# Fitting a minibinder to the strands of NimA

The surface we are covering on NimA, a Streptomyces nitroimidazole reductase of the pyridoxamine 5'-phosphate oxidase superfamily, is mostly β-strand. It offers valine and leucine side chains to pack against, hydroxyls and backbone groups for hydrogen bonds, and a few charges.

Here is the target: MYRNDGFRELARQECLRLLAEVPVGRIVHTRQALPAVLPVNFCLDDDSAVLLRTAADSELAHAVDGSVVAFEADQVDAAAHSGWSVVVTGSAMVITDAAEHERLVRTGPLSWVPSPSEVFIRIEPELVTGRELVGGRSLYGLHIPS

And here is our 92-residue starting binder: GRSLSEDDEEQARRKLKLLDRLRRQAKKKFGDDLDLDDLFDRVRSRLPEFSDRESTAILLALQALVSSPKKERREGYNRAKEQFDRLERAAQ

Predicted starting complex, target first:
């Protein structure tokens, strides 16, 4: 096994900061005892919870309401061989309060595909883990013995 | 800044908070069940020592159990227990 793989583990606050830099992640949940993965628009709220904005396709909302889910976001710079990945594990809740829904329409994550009806889901960031691929090791400058 | 030991303790508390939520959901849905109580007790005793990846895996398996129809409770229990047993063996 390799002794130095170039990955650094990220602290919780660093992970939350990085999540704010991207607008899309993947919600991972259980559907009929199997993992299901769906790309979604998101942002963080003032308490650093993950807020999802999706079309009013109630299948996702019904599948995750009250459930423990995972959420992943990342950013990769292929040219620099660097990037990060963050996984949030926590409880998901569908926002059903009409006043809160109206507020989130104005202040929540942007919708890239406009819809006449939208659903907001909030994921509590209970476990937050992340890894960074540090670009300090250059493949151009290192010649690994054959 | 916080020490790595303090961060580990905080993460363990967060894992147990998620487990306790799942246990309450299981009790609400299935009622008193000695096999489930035993499984949750065993998971609670080992979860702080599991890696974050292992912790996410067992927590999602327990969520799948809780989401199963009541008539499939035995099958869901068996799958979650098998997952936990594998993780426990790998830690030894």
């Amino acid at each position: 096994m390799y002794r130095n793989d170039g990955f650094r583990e990220l602290a919780r606050q660093e992970c939350l900061r990085l999540l704010a830099e991207v607008p899309v992640g993947r919600i991972v949940h259980t559907r009929q005892a199997l993992p299901a993965v769906l790309p979604v628009n998101f942002c963080l709220d003032d308490d650093s919870a993950v807020l999802l904005r999706t079309a009013a396709d109630s299948e996702l909302a019904h599948a995750v309401d009250g459930s423990v889910v995972a959420f992943e976001a990342d950013q990769v710079d292929a040219a620099a061989h660097s990037g990060w990945s963050v996984v949030v594990t926590g409880s998901a809740m569908v926002i059903t309060d009409a006043a809160e829904h109206e507020r989130l329409v104005r202040t929540g994550p942007l919708s890239w595909v406009p819809s006449p009806s939208e659903v907001f889901i909030r994921i509590e960031p209970e476990l937050v883990t992340g890894r960074e691929l540090v670009g300090g090791r250059s493949l151009y400058g290192l010649h690994i013995p054959s | 800044g916080r020490s790595l030991s303090e961060d580990d303790e905080e993460q363990a508390r967060r894992k147990l908070k998620l487990l306790d939520r799942l246990r309450r959901q299981a009790k609400k849905k299935f009622g008193d069940d000695l096999d489930l109580d035993d499984l949750f007790d065993r998971v609670r005793s080992r979860l702080p020592e599991f890696s974050d990846r292992e912790s996410t895996a067992i927590l999602l398996a327990l969520q799948a159990l809780v989401s199963s129809p009541k008539k499939e409770r035995r099958e869901g229990y068996n799958r979650a227990k098998e997952q936990f047993d594998r993780l426990e063996r790998a830690a030894q």

Every structure and outcome that follows is computed, and none is measured in an experiment.

The binder meets the target with two helices. On helix 1, Lys15, Leu18 and Leu22 cover a patch that includes target Leu127, Gly90 and Val68, while Lys17 forms a salt bridge with target Glu126. On helix 3, Thr56, Leu60 and Gln63 meet target Thr89, Val68 and Val69. All swaps are in the binder, and each mutant is built on and compared with the best design so far, which we call the reference.

## Lys15 to Arg, Leu60 to Ile, Gln63 to Leu

What would you expect from these swaps together? Expect much weaker binding, so we keep the starting design.

In the reference, Lys15 rests on target Leu127, Leu60 covers target Val68 and Val69, and Gln63 hydrogen-bonds to the backbone of that Val68. Leucine's side chain cannot make that bond, which may matter, but the mutant cannot be placed reliably on the target and no swap is isolated.

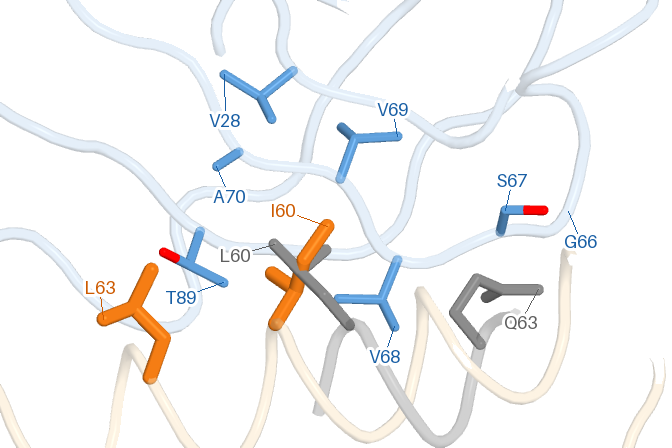
Leu60 to Ile and Gln63 to Leu near target Val68 and Val69, with old side chains gray, new ones orange and target residues blue. These views use one predicted model apiece and draw its polar contacts as dashes; the text follows the consensus of the predictions, so the two can differ.

## Gln11 to Asn, Ser67 to Gln

Is this pair likely to make the binder stickier? Yes, it is predicted to be stickier, and both swaps enter the reference.

On helix 3, binder Ser67 only grazes the target's own Ser67. The longer glutamine lies against target Thr30 and hydrogen-bonds to its backbone, while binder Asn11 largely withdraws from target Leu127. Binder Arg21 also moves its hydrogen bond from target Ser91 to the backbone of target Gly66. Glutamine's reach is a plausible source of the gain.

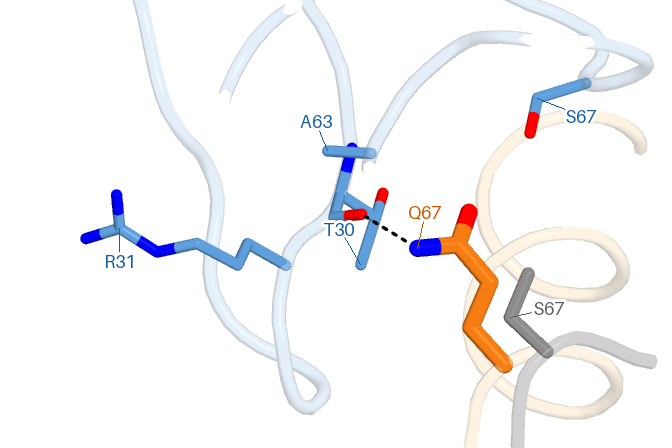
Binder Ser67 to Gln, with target Thr30, Ala63 and Ser67.

## Arg14 to Asn, Leu18 to Phe, Thr56 to Ser

Would this mutant hurt the binder's predicted grip? Yes, the modelled grip weakens greatly, and the reference stands.

We get no dependable structure, so consider the old contacts. Arg14 lies against target Arg12 and Glu126, Leu18 sits over target Gly90, and Thr56 hydrogen-bonds to target Thr89. A phenyl ring may be too bulky so near the strand, and serine keeps threonine's hydroxyl but loses a methyl that can pack.

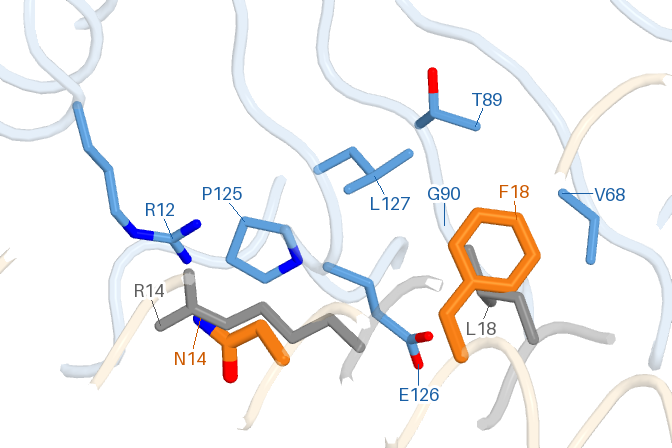
Leu18 to Phe and Arg14 to Asn, with target Arg12, Gly90 and Glu126.

## Asp52 to Asn, Glu54 to Asp, Ala64 to Gly

What should we expect from these helix 3 swaps? Expect stronger binding, probably, and we carry all three forward.

Asp52 leans on target Leu127 and Thr129, whereas Asn52 hydrogen-bonds to the backbone of target Val128. An amide can donate a hydrogen bond as well as accept one, which may suit this strand better than a carboxylate. Binder Leu18 also gains contact with target Leu127. Position 54 stays off the target, and position 64 still only brushes it.

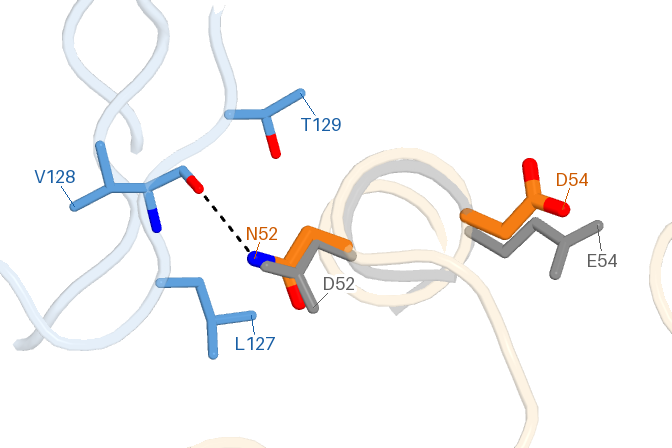
Asp52 to Asn and Glu54 to Asp, with target Leu127, Val128 and Thr129.

## Asp7 to Arg, Arg21 to Ala, Leu22 to Ile

Are these helix 1 swaps likely to make a stickier binder? Yes, predicted binding improves, and this mutant becomes the reference.

Alanine gives up Arg21's hydrogen bond to target Gly66, Ile22 meets target Val68 as leucine does, and position 7 makes no lasting contact. Meanwhile, binder Gln67 leaves target Thr30 to hydrogen-bond with target Ser67 and the backbone of target Ala63. Perhaps the binder settles better overall, but the contacts at the swapped positions do not explain the gain.

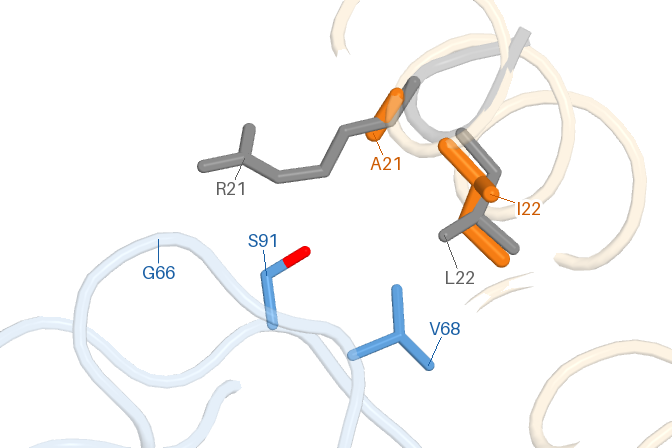
Arg21 to Ala and Leu22 to Ile, with target Gly66, Val68 and Ser91.

## Leu18 to Asn, Leu59 to Tyr, Arg79 to Met

Would these swaps loosen the modelled grip? Yes, binding is predicted to fall sharply, so we drop them.

Leu18 now nestles among target Val68, Thr89, Gly90, Glu126 and Leu127, while binder Leu59 and Arg79 only skim the surface. Burying a polar amide in place of that leucine is probably costly, though we have no trustworthy mutant complex to inspect.

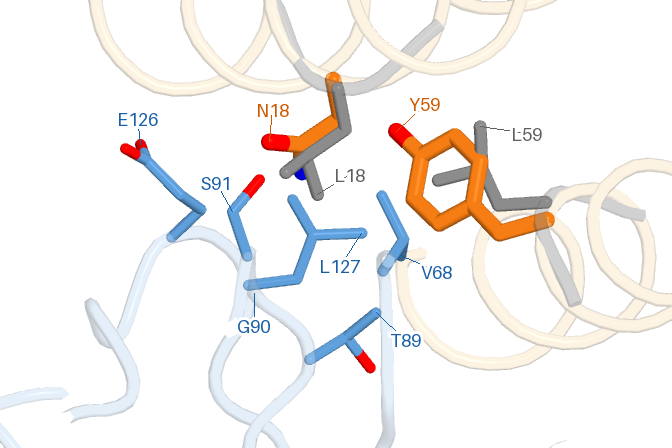
Leu18 to Asn and Leu59 to Tyr, overlaid on the reference pose near target Val68, Gly90 and Leu127.

## Asp35 to Lys, Arg53 to Asp, Thr56 to Ile

What would you predict for this combination? Expect weaker binding, which leaves the reference unchanged.

Arg53 sits near the like charge of target Arg131, so aspartate looks sensible, yet it only grazes target Thr129. Ile56 touches target Thr89 and Leu127 but lacks threonine's hydrogen bond, and binder Asn52 loses its bond to target Val128. Those losses may outweigh any relief from repulsion. Position 35 is outside the interface.

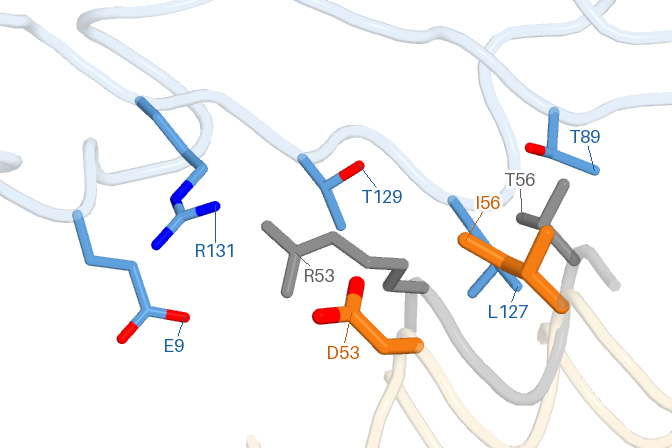
Thr56 to Ile and Arg53 to Asp, with target Thr89, Leu127, Thr129 and Arg131.

## Lys15 to Met, Arg79 to Gly

Is this mutant likely to be stickier? No, it is predicted to be far less sticky, and we set it aside.

Met15 still rests on target Leu127, and Gly79, in helix 4, loses only a glancing contact with target Ala33. However, binder Leu18 comes off Leu127 of the target, and binder Asn52 loses its backbone bond. Either swap could be disturbing the fit, with glycine perhaps loosening its helix.

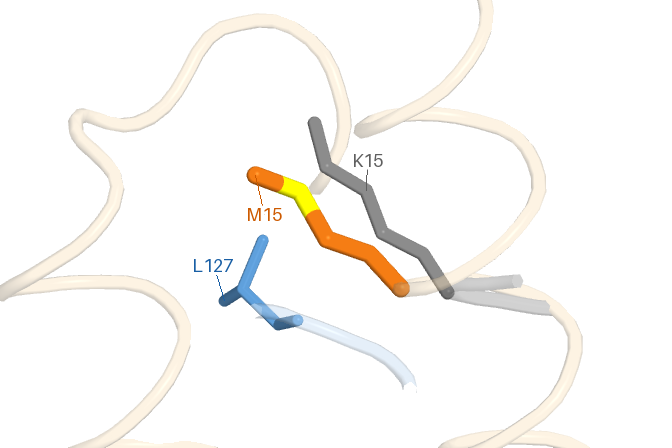
Lys15 to Met beside target Leu127.

## Arg14 to Gln, Lys15 to Met

Would removing both positive charges hurt the predicted grip? Yes, computed binding is much weaker, and neither swap stays.

Gln14 escapes the like charge of target Arg12 but also stops packing against it, and Met15 hardly reaches target Leu127. Binder Leu18 and Asn52 lose the same contacts as in the previous mutant. The shared Met15 is therefore a suspect, although we have not seen it alone.

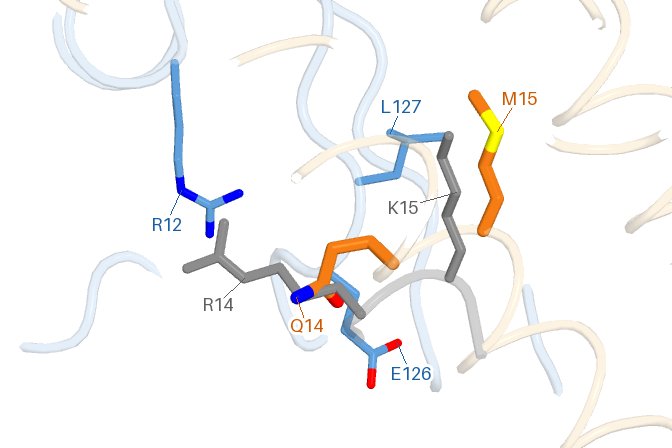
Arg14 to Gln and Lys15 to Met, with target Arg12, Glu126 and Leu127.

## Asp8 to Arg, Asp35 to Lys, Val66 to Ala

What would you expect from two charge reversals and a trimmed valine? Expect roughly unchanged binding, so we keep the reference.

None of these positions holds a contact with the target before or after, which probably explains the tolerance. Binder Arg14 stops packing against target Arg12, suggesting that this contact is dispensable.

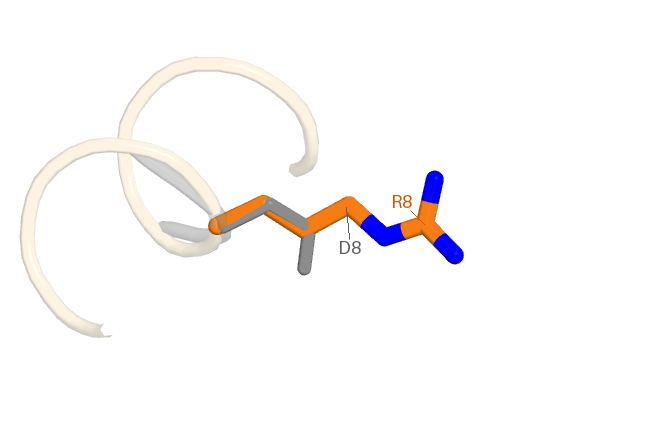
Asp8 to Arg, with no target residue near enough to draw.

## Asn11 to Met, Lys15 to Arg, Thr56 to Trp

Are these larger side chains likely to stick better? No, predicted binding is far weaker, and the reference holds.

In the reference, Asn11 brushes target Leu127, Lys15 lies against it, and Thr56 bonds to target Thr89. Tryptophan removes the hydroxyl and may crowd the strands. Arg15 also appears in our first mutant, which likewise finds no convincing placement, so it could share the blame.

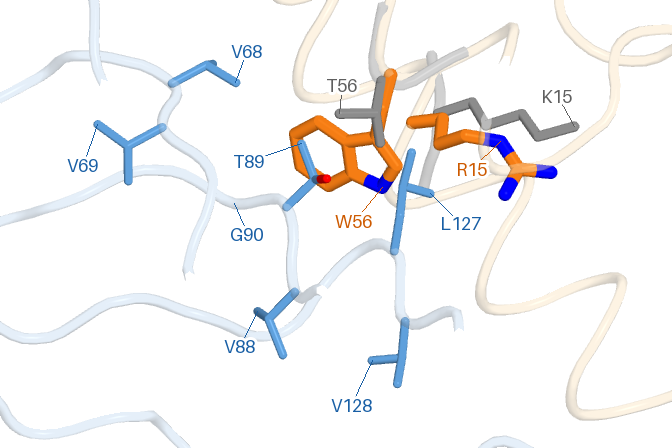
Thr56 to Trp and Lys15 to Arg, overlaid on the reference pose near target Thr89 and Leu127.

## Ile22 to Met, Gln25 to Met, Ser55 to Asn

Would this trio cost the binder any modelled grip? Yes, the predicted loss is large, and we discard it.

Ile22 covers target Val68, Gln25 hydrogen-bonds to the backbone of target Gly66, and Ser55 scarcely meets target Leu127. Methionine cannot stand in for the amide at 25, and may fit less snugly than leucine or isoleucine at 22. The mutant's own contacts are too uncertain to read.

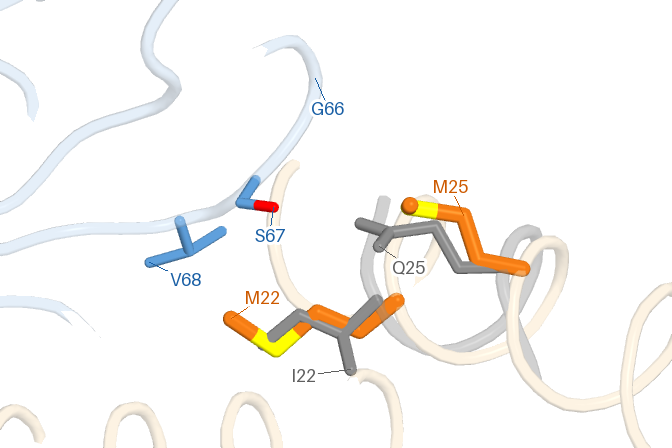
Gln25 to Met and Ile22 to Met, overlaid on the reference pose near target Gly66, Ser67 and Val68.

## Gln25 to Asn, Arg53 to His, Leu60 to Asn

What do you expect these swaps to do? Expect much weaker binding, with no change of reference.

Asn25 may be too short to reach target Gly66, and Asn60 puts a polar group where leucine covers target Val69. Histidine should ease Arg53's repulsion from target Arg131, but any benefit is hidden. Without a reliable bound arrangement, these remain inferences.

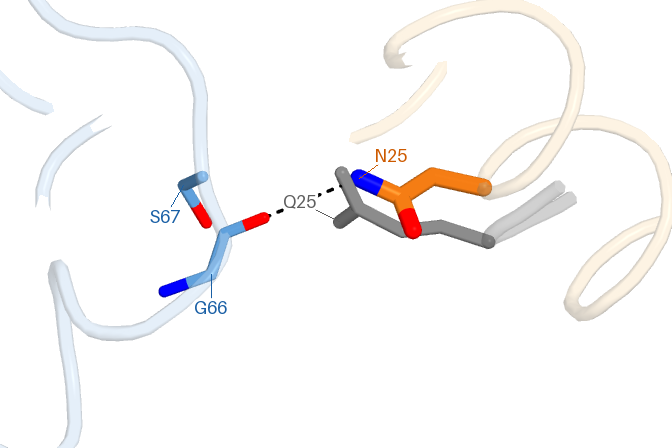
Gln25 to Asn, with target Gly66 and Ser67.

## Thr56 to Ile, Ala61 to Tyr

Is this helix 3 pair likely to add stickiness? No, the prediction is far less sticky, so neither swap is kept.

Ile56 again trades the hydrogen bond to target Thr89 for contact with target Leu127, and binder Asn52 again loses its bond. That repetition suggests the hydroxyl matters. Position 61 stays clear of the target, so the contacts do not explain why this drop exceeds the earlier one with Ile56.

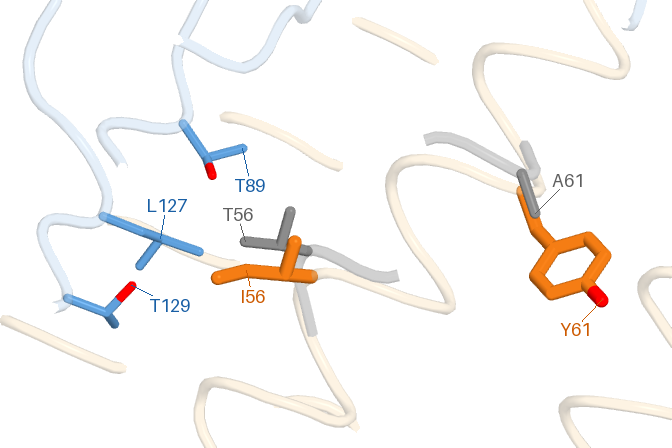
Thr56 to Ile and Ala61 to Tyr, with target Thr89, Leu127 and Thr129.

## Arg14 to Gln, Gln67 to Asn

Would these shorter side chains hurt the computed grip? Yes, they are predicted to weaken it, and the reference stays.

Asn67 keeps the hydrogen bond to target Ser67 but loses the one to target Ala63, plausibly for lack of reach. Gln14 still meets target Glu126 but leaves target Arg12. Binder Gly64 gains a backbone bond to target Thr30, apparently too little compensation when binder Asn52 also lets go of target Val128.

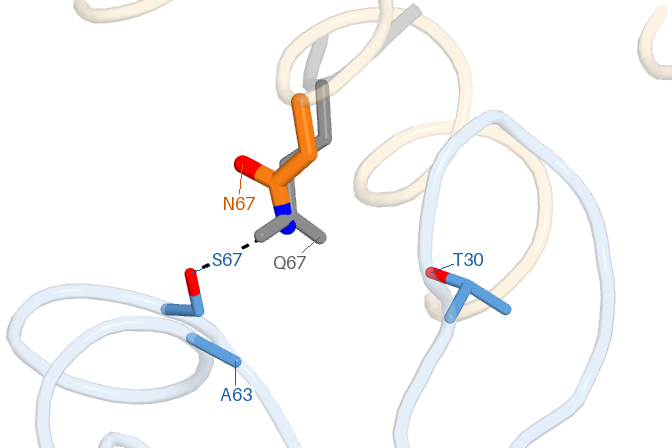
Binder Gln67 to Asn, with target Thr30, Ala63 and Ser67.

## Arg14 to Phe, Leu18 to Arg, Gln67 to Asp

What would you expect from rearranging the charges this way? Expect far weaker binding, so we retain the reference.

No clear binding mode emerges. Arg18 would bring charge into leucine's close-packed seat by target Val68 and Leu127, Asp67 cannot donate hydrogen bonds as glutamine does, and Phe14 removes a positive charge beside target Glu126. Any of these could contribute.

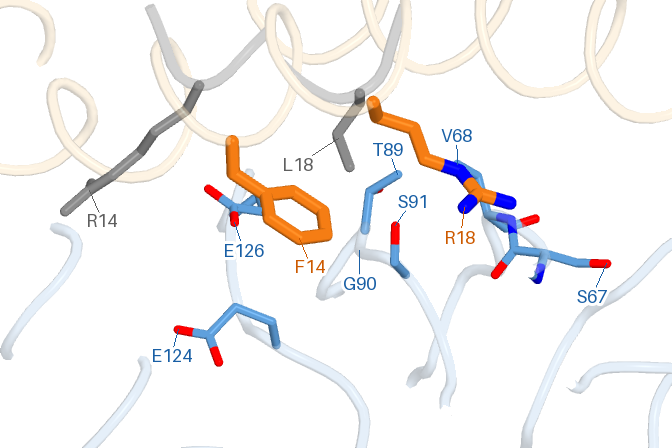
Leu18 to Arg and Arg14 to Phe, overlaid on the reference pose near target Val68, Gly90 and Glu126.

## What does NimA want from a binder?

The best design overall is the reference formed by our fifth mutant: GRSLSERDEENARRKLKLLDAIRRQAKKKFGDDLDLDDLFDRVRSRLPEFSNRDSTAILLALQGLVQSPKKERREGYNRAKEQFDRLERAAQ

It carries Asp7 to Arg, Gln11 to Asn, Arg21 to Ala, Leu22 to Ile, Asp52 to Asn, Glu54 to Asp, Ala64 to Gly and Ser67 to Gln. Its interface is confidently modelled, and its predicted binding is far better than at the start.

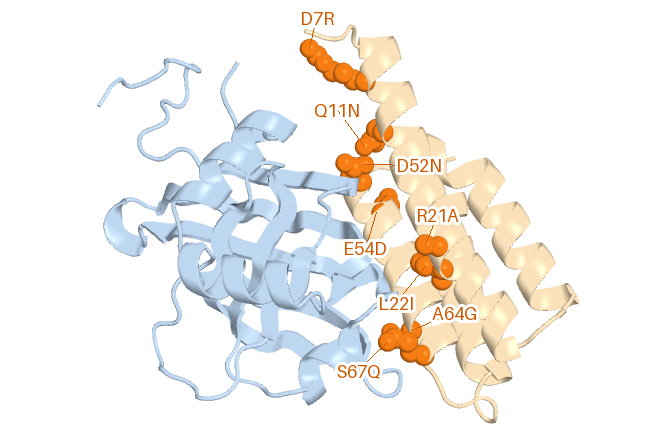
The whole final complex, with the target pale blue, the binder pale orange and side chains that differ from the start as orange spheres.

Our swaps come in groups, so each position's preference is an inference. On binder helix 1, the predictions favor aliphatic side chains at 18 and 22 around target Val68, lysine at 15 across target Leu127, Arg14 and Lys17 beside target Glu126, and glutamine at 25 reaching the backbone of target Gly66.

On binder helix 3, they favor leucine at 60 over target Val69, flanked by hydrogen bonds. Threonine at 56 pairs with target Thr89, while Asn52, Gln63 and Gln67 offer amides to the target backbone at Val128, Val68 and Ala63, respectively.

The predictions tolerate charge reversals away from the interface, at binder positions 8 and 35. They argue against polar or aromatic residues at 18, replacing Lys15 or Thr56, shortening the glutamines at 25 and 67, and swaps that cost Asn52 its bond to the target backbone.